# A nanobody against an archaeal heavy-metal-associated domain

## The starting interface

The starting design is a 114-residue nanobody set against two helices and adjoining loops of a heavy-metal-associated domain-containing protein from a Candidatus Woesearchaeota archaeon. All structures and binding outcomes here are computed predictions, not measurements.

Target sequence: MTTTTTINVQGMHCQSCEALLTDVLCELPGVKAAKVSLKAKAAQVEFDASEVSEKTLRAAIEAEGYTTN

Starting nanobody: DVQLQESGGGLVQAGGSLRLSCAASGSIDNAHIIGWWRQAPGKEREFVARIRDGDDIALADSVKGRFTISIDSAENTLALQMNRLKPEDTAVYYCFAIDRNVYWGQGTQVTVSS

In silico complex, binder last:
Amino acid sequence: MTTTTTINVQGMHCQSCEALLTDVLCELPGVKAAKVSLKAKAAQVEFDASEVSEKTLRAAIEAEGYTTN
Amino acid sequence: DVQLQESGGGLVQAGGSLRLSCAASGSIDNAHIIGWWRQAPGKEREFVARIRDGDDIALADSVKGRFTISIDSAENTLALQMNRLKPEDTAVYYCFAIDRNVYWGQGTQVTVSS
Repeated sequence: MTTTTTINVQGMHCQSCEALLTDVLCELPGVKAAKVSLKAKAAQVEFDASEVSEKTLRAAIEAEGYTTN
Repeated sequence: DVQLQESGGGLVQAGGSLRLSCAASGSIDNAHIIGWWRQAPGKEREFVARIRDGDDIALADSVKGRFTISIDSAENTLALQMNRLKPEDTAVYYCFAIDRNVYWGQGTQVTVSS
């Protein structure tokens, strides 16, 4: 079952941050797509909830040095 | 299923060094992201350092130039070499690994006295 969530992300300041975080999220098993927006200060992630959880998505974002809420 | 176990924490004077180790039950080389967070009392956890895909290293600006992160594939351990420690580095340090799930260890206390 595919689920979509929007996670608020603080600390992104440049367009290269969007691309890096998109790559990081898409590498995770179970993630189908990710759209990271500096303007929206958010990541929209489509994922298979049986393979990966939102907790894991948030941890990956935080592992890049950003804050989620 | 990955289990992580930290070691090497302790009490050290400012300016000193500590080396933290993280032993993993699964292959550490296969984790998409592996690294260290820290959490001081009353504060949110803070990113310290991580390795992505085995070779892409990032460190927090606050520790850059002082801390070094590495993987020992033969020992299946992640290490954090912490030099020139400051009282601000006082925290519980957690090893983490991220692939399908996020895994944390139990944490090891690092206390830096002035």

Numbering is sequential along each chain rather than by an antibody scheme, and residues are the nanobody's unless marked as the target's.

Ile33 (CDR1), Phe47 (framework) and Phe96, Ile98 and Val102 (CDR3) cover the target helix carrying Ala59, Ala60 and Ala63. Arg45 (framework) and Arg50 and Arg52 (CDR2) form salt bridges with target Glu62, Glu64 and Glu27, respectively. His32 (CDR1) and Arg100 (CDR3) lie against target Pro29, in a loop. Each mutant is built on the running best and compared with it.

## The CDRs across the helices

The first mutant combines R50L, D53N, F96Y and R100S. Arg50 pairs with target Glu64, Asp53 sits near the like charge of target Glu27, Phe96 covers target Ala63, and Arg100 touches target Pro29 while hydrogen-bonding through the backbone to target Thr56. The mutant ranks lower, with no reliable placement on the target. Leucine cannot form a salt bridge, which is one possible cause.

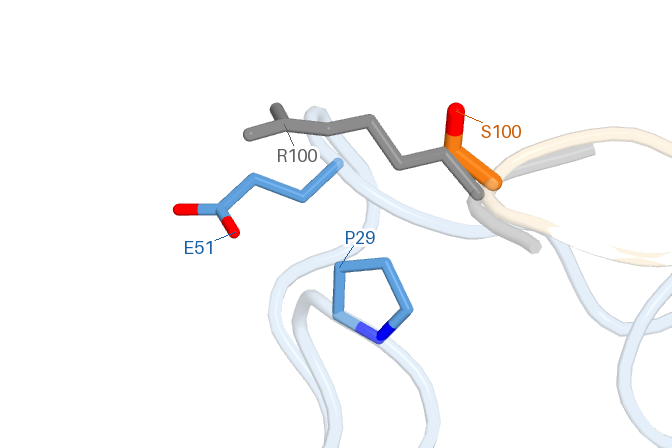
R100S near target Pro29 and Glu51, with the old side chain gray, the new one orange and target residues blue. Only one of the repeated predictions is pictured each time, with dashes for its possible hydrogen bonds; the description keeps to bonds found in a majority of the models.

I33D and D53W replace the isoleucine on target Ala60 and the aspartate near target Glu27. Binding is predicted to be weaker, and the pose is uncertain. Burying a carboxylate against an alanine is probably costly, though the bulky tryptophan may contribute.

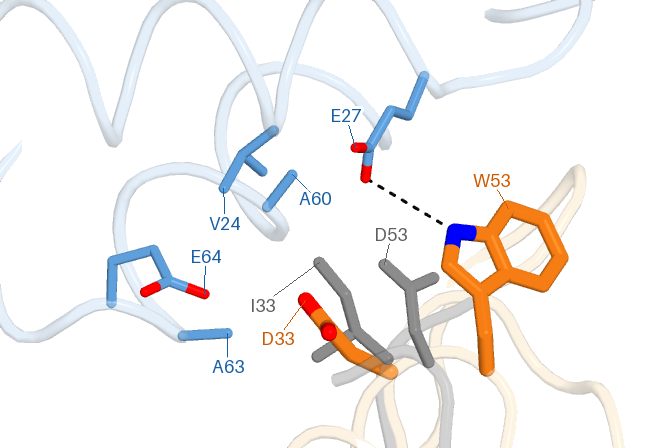
I33D and D53W with target Val24, Glu27, Ala60, Ala63 and Glu64.

In CDR3, Ile98 rests on target Ala59 and Asp99 grazes target Leu28, Pro29 and Thr56. With I98F and D99F, the nanobody ranks lower. No dependable pose emerges; adjacent aromatic rings may be too large for this surface.

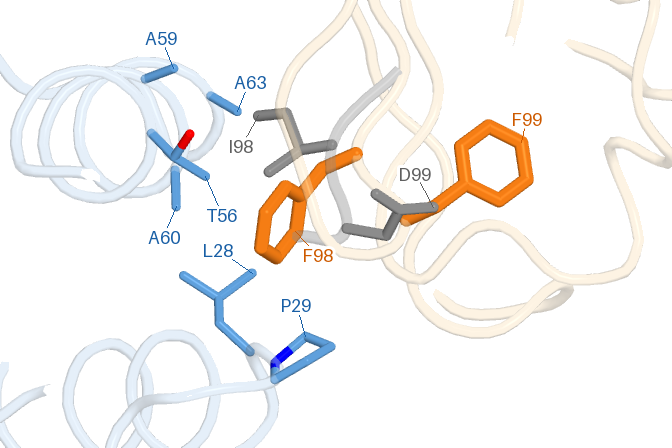
I98F and D99F overlaid on the earlier pose, near target Pro29, Thr56 and Ala59.

R50Y and R100T change the partner of target Glu64 and the arginine beside target Pro29 and Thr56. This mutant is predicted to bind far more weakly and cannot be placed with confidence. As with leucine, position 50 loses the charge that complements the glutamate.

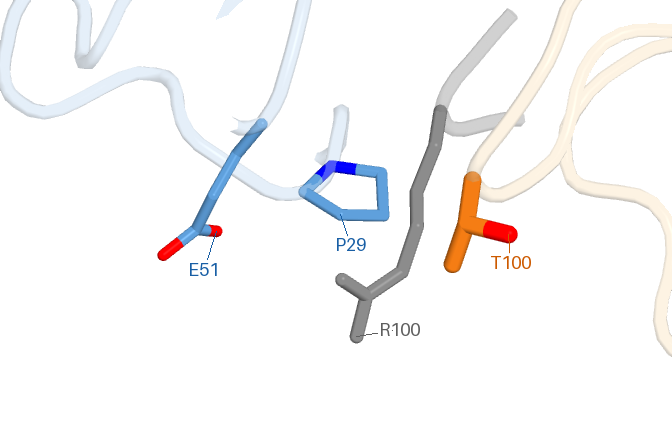
R100T overlaid on the earlier pose, near target Pro29 and Glu51.

R100N alters that same CDR3 arginine, while V102K replaces a valine lying against target Lys55 and Ala59. The pair ranks much lower. Its pose is unresolved, but a lysine beside target Lys55 would plausibly bring repulsion in place of nonpolar packing.

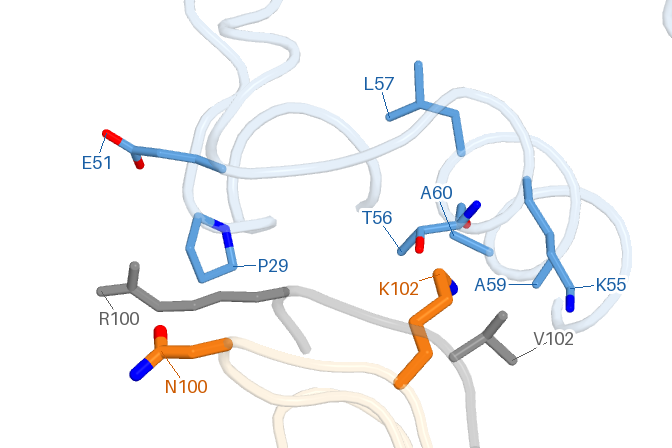
V102K and R100N overlaid on the earlier pose, near target Pro29, Lys55, Thr56 and Ala59.

## The proline loop and the flanking glutamates

H32N and R100S change both residues that lean on target Pro29. The mutant is predicted to bind far more tightly and becomes the running best. Asn32 hydrogen-bonds to the backbone of target Glu27 and packs against target Leu28, while Ser100 retains the arginine's contacts. The small amide seems well suited to reaching the target backbone, and position 100 apparently needs no long side chain. Neither substitution is isolated, so they share the credit.

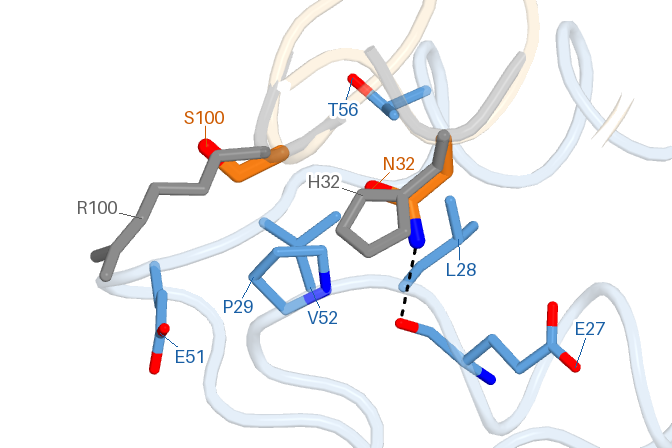
R100S and H32N with target Glu27, Leu28, Pro29 and Thr56.

Next come I34V in CDR1 and A58N in CDR2, where neither old residue touches the target consistently. The result ranks higher, and both substitutions are carried forward. Val34 stays out of contact and Asn58 only brushes target Glu64, so the contacts hardly explain the gain.

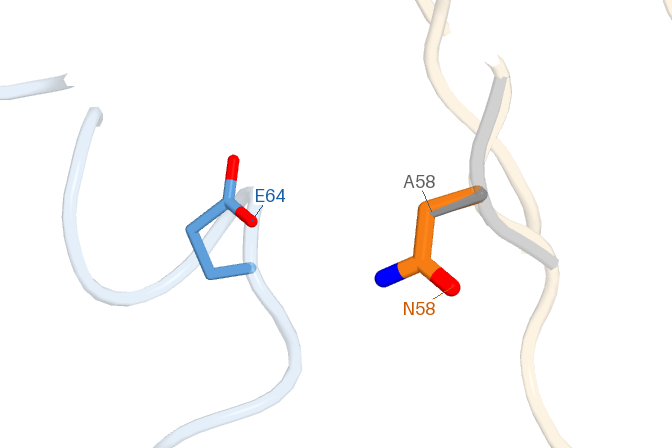
A58N beside target Glu64.

I33V shortens the side chain on target Ala60, and D53E lengthens the acid near target Glu27. Predicted binding is much weaker. Val33 leaves target Ala60 and merely grazes target Ala63, while Glu53 has no lasting contact. The isoleucine's extra carbon may be needed to reach the helix.

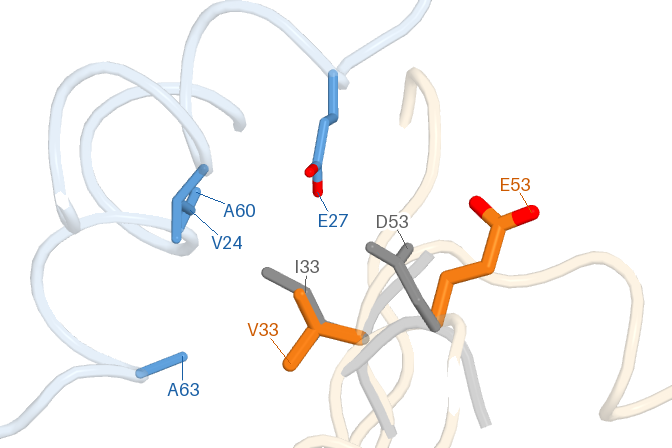
I33V and D53E with target Val24, Glu27, Ala60 and Ala63.

Another mutant carries A31F, D53N, N58K and D99S. Beforehand, Ala31 has no stable contact, Asp53 is near target Glu27, Asn58 brushes target Glu64, and Asp99 grazes target Leu28, Pro29 and Thr56. It ranks higher, and all four substitutions enter the running best.

Asn53 now hydrogen-bonds to target Glu27, and Lys58 lies along target Glu64 and hydrogen-bonds to its backbone. Phe31 and Ser99 add no contacts. Trading acids for neutral residues and adding a lysine probably suits this glutamate-rich face. D53N also appears in the lower-ranked first mutant, so it is no guarantee of a gain.

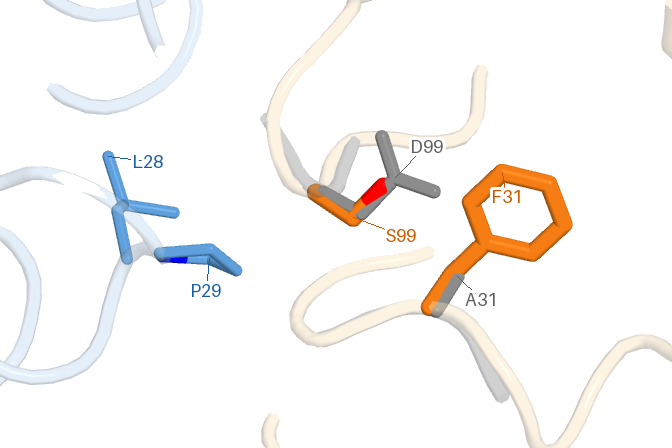
D99S and A31F near target Leu28 and Pro29.

## CDR2 and the tip of CDR3

Arg50 pairs with target Glu64, and Arg52 pairs with target Glu27 while resting on target Val24. Substituting them with R50S and R52E gives a far lower ranking and no trustworthy pose. Serine cannot keep the first salt bridge, and glutamate would turn the second into repulsion.

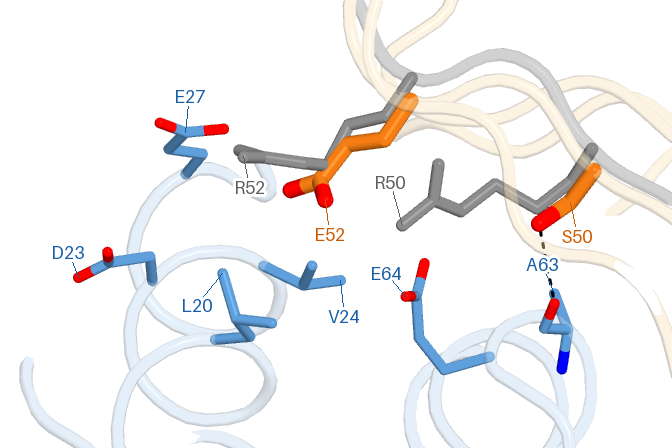
R52E and R50S with target Val24, Glu27 and Glu64.

D56H replaces a CDR2 aspartate that just reaches target Leu20, and S100R restores arginine beside target Pro29 and Thr56. The mutant is predicted to bind more weakly. His56 loses touch with the target, while Arg100 makes the same contacts as serine, so its extra length appears to add nothing.

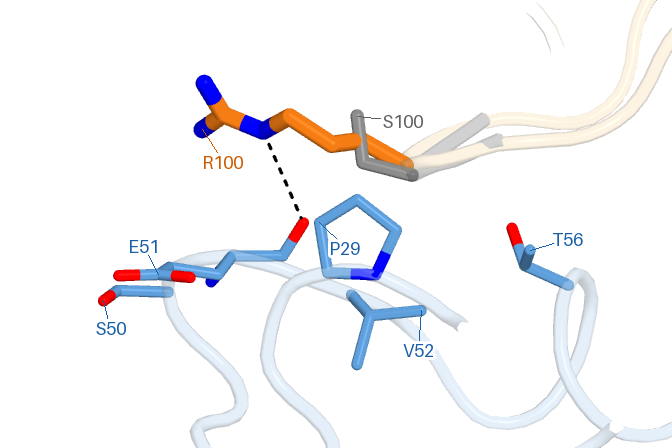
S100R with target Pro29, Glu51, Val52 and Thr56.

D56N and S100T are more conservative substitutions at the same sites, by target Leu20 and by target Pro29 and Thr56. The ranking is again lower. Thr100 preserves serine's contacts, and Asn56 loses the faint one with target Leu20. So small a difference offers little explanation.

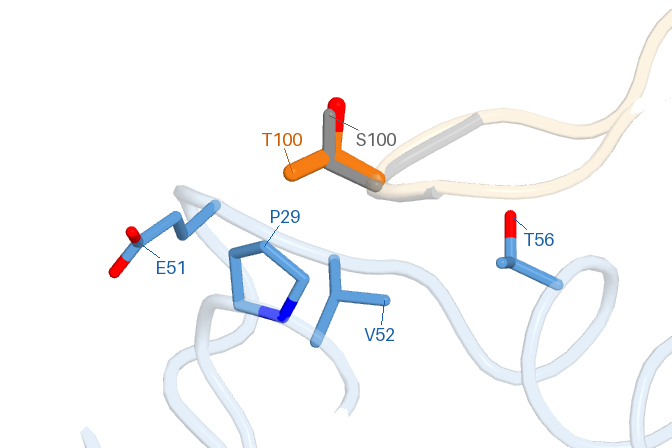
S100T with target Pro29, Glu51, Val52 and Thr56.

R52I, K58R, F96M and S100F span the interface: Arg52 meets target Val24 and Glu27, Lys58 target Glu64, Phe96 target Ala63, and Ser100 target Pro29 and Thr56. Together they are predicted to bind far more weakly, with no convincing pose. Losing the charge at 52 is a likely factor, but the substitutions cannot be separated.

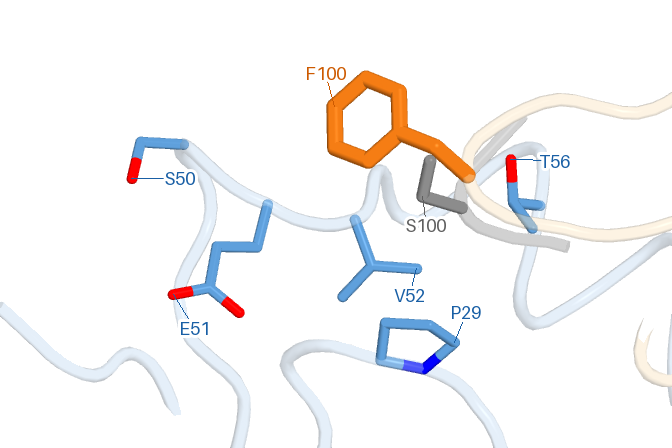
S100F with target Pro29, Glu51, Val52 and Thr56.

N32Q, D55V, K58L and S100R come next. Asn32 and Lys58 hydrogen-bond to the backbone at target Glu27 and Glu64, Asp55 has no regular contact, and Ser100 adjoins target Pro29 and Thr56. This combination ranks lower. Gln32 only skims target Glu27 and Pro29, and Leu58 packs on target Glu64 without a hydrogen bond; contacts at 55 and 100 are unchanged. Glutamine may be too long for asparagine's bond, and leucine has no side-chain donor.

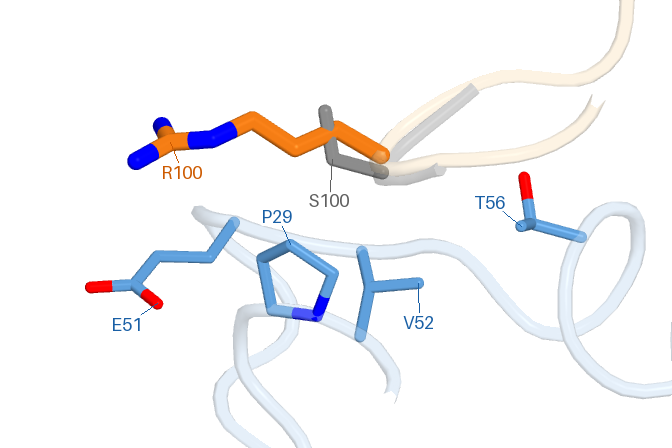
S100R beside target Pro29, Glu51, Val52 and Thr56.

R52K changes the arginine on target Val24 and Glu27, and D56G removes the side chain grazing target Leu20. Weaker binding is predicted. Lys52 still rests on target Val24 but forms no salt bridge, and Gly56 is out of contact. Charge alone seems insufficient at 52, where arginine's reach and broad guanidinium group may matter.

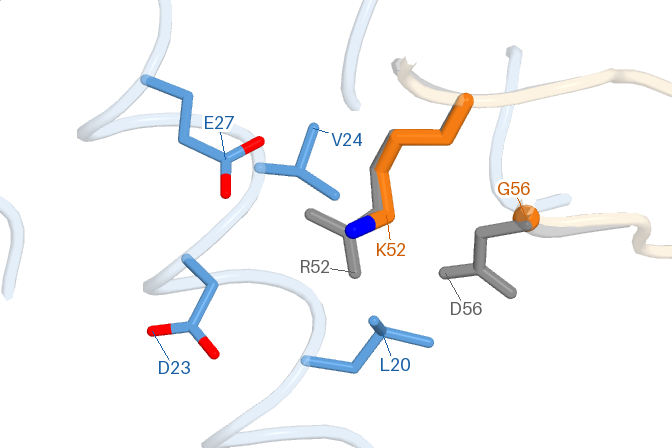
R52K and D56G with target Leu20, Asp23, Val24 and Glu27.

## The helix faces and their edges

I33V, R50K, R52N and V102W alter the packing on target Ala60, the salt bridges to target Glu64 and Glu27, and the packing on target Lys55 and Ala59. The mutant ranks far lower and has no well-defined pose. Any of these could matter, including crowding by the tryptophan.

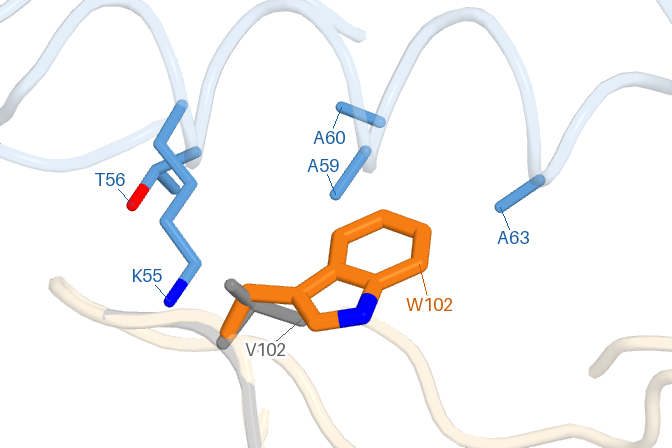
V102W overlaid on the earlier pose, near target Lys55, Thr56 and Ala59.

Asp56 lightly touches target Leu20, as Ser99 does target Leu28, Pro29 and Thr56. With D56L and S99Y, the nanobody is predicted to bind more weakly. Leu56 finds no steady partner. Tyr99 packs against target Pro29, but Ser100 loses its packing there and Asn32 loses target Leu28, suggesting that the ring displaces its neighbours.

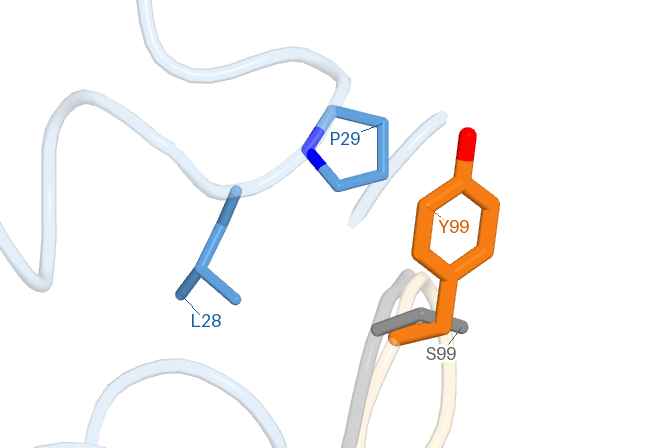
S99Y beside target Leu28 and Pro29.

N53Y, D56V, I98K and S100N replace, in order, the residues touching target Glu27, Leu20, Ala59, and Pro29 with Thr56. They rank much lower, and the placement is uncertain. Plausible costs include losing Asn53's hydrogen bond and putting a charge against target Ala59.

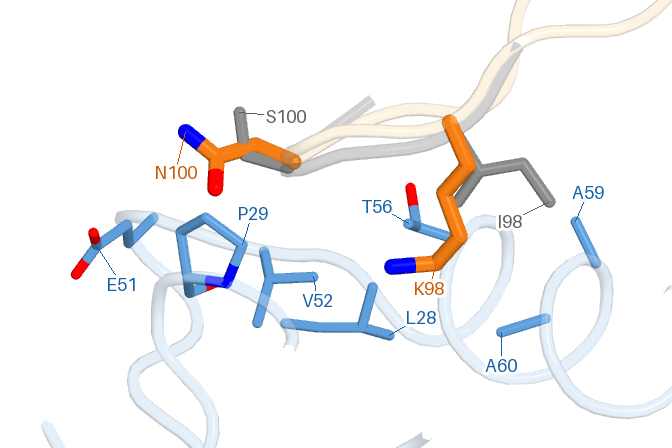
I98K and S100N overlaid on the earlier pose, near target Pro29, Thr56 and Ala59.

R52F, D56G, F96T and S100L change the residues at target Val24 and Glu27, at Leu20, at Ala63, and at Pro29 and Thr56. Binding is predicted to be far weaker. Phe52 packs on target Val24 and Glu27 without a salt bridge, Gly56 and Thr96 lose contact, and Arg45 no longer pairs with target Glu62. Leu100 adds packing on target Glu51, and Arg50 on target Ala63, which apparently cannot offset those losses.

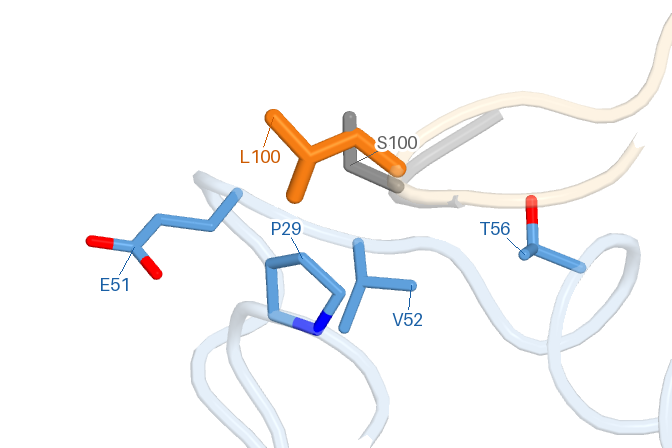
S100L with target Pro29, Glu51, Val52 and Thr56.

## The resulting interface

The best design overall carries A31F, H32N, I34V, D53N, A58K, D99S and R100S. It ranks far higher than the start, and its predicted interface is moderately confident.

Final nanobody: DVQLQESGGGLVQAGGSLRLSCAASGSIDNFNIVGWWRQAPGKEREFVARIRNGDDIKLADSVKGRFTISIDSAENTLALQMNRLKPEDTAVYYCFAISSNVYWGQGTQVTVSS

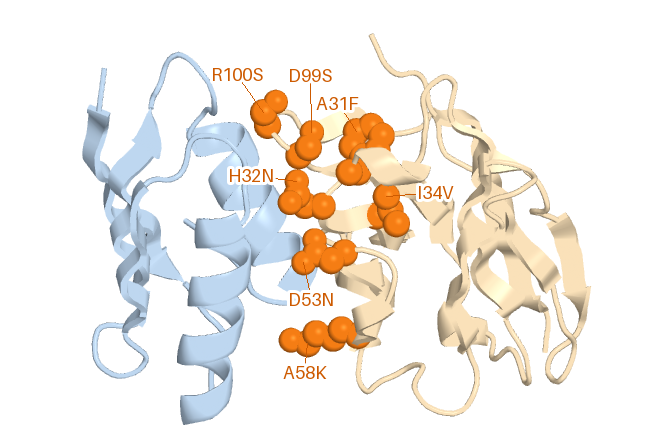
The final complex, with the target pale blue, the nanobody pale orange and side chains that differ from the start as orange spheres.

## What the target wants

The predictions favor nonpolar packing on the alanine-rich helix: Ile33 on target Ala60, Phe47 and Phe96 on target Ala63, and Ile98 and Val102 on target Ala59. Around it, they favor arginines at 45, 50 and 52, paired with target Glu62, Glu64 and Glu27. Positions 45 and 47 are never varied, so their roles rest on contacts alone.

At the edges, the preferred side chains are hydrogen-bond donors: Asn32 and Asn53 toward target Glu27, and Lys58 toward the backbone of target Glu64. Small serines at 99 and 100 suit the region around target Pro29. Every mutant replacing Asp56 ranks lower, though its slight contact does not explain why.

Since substitutions always come in groups, single-position preferences are inferences. On that basis, the predictions argue against replacing the salt-bridging arginines, even with lysine, putting charges on the alanine patch, shortening Ile33 or Phe96, and crowding the tip of CDR3 with large side chains.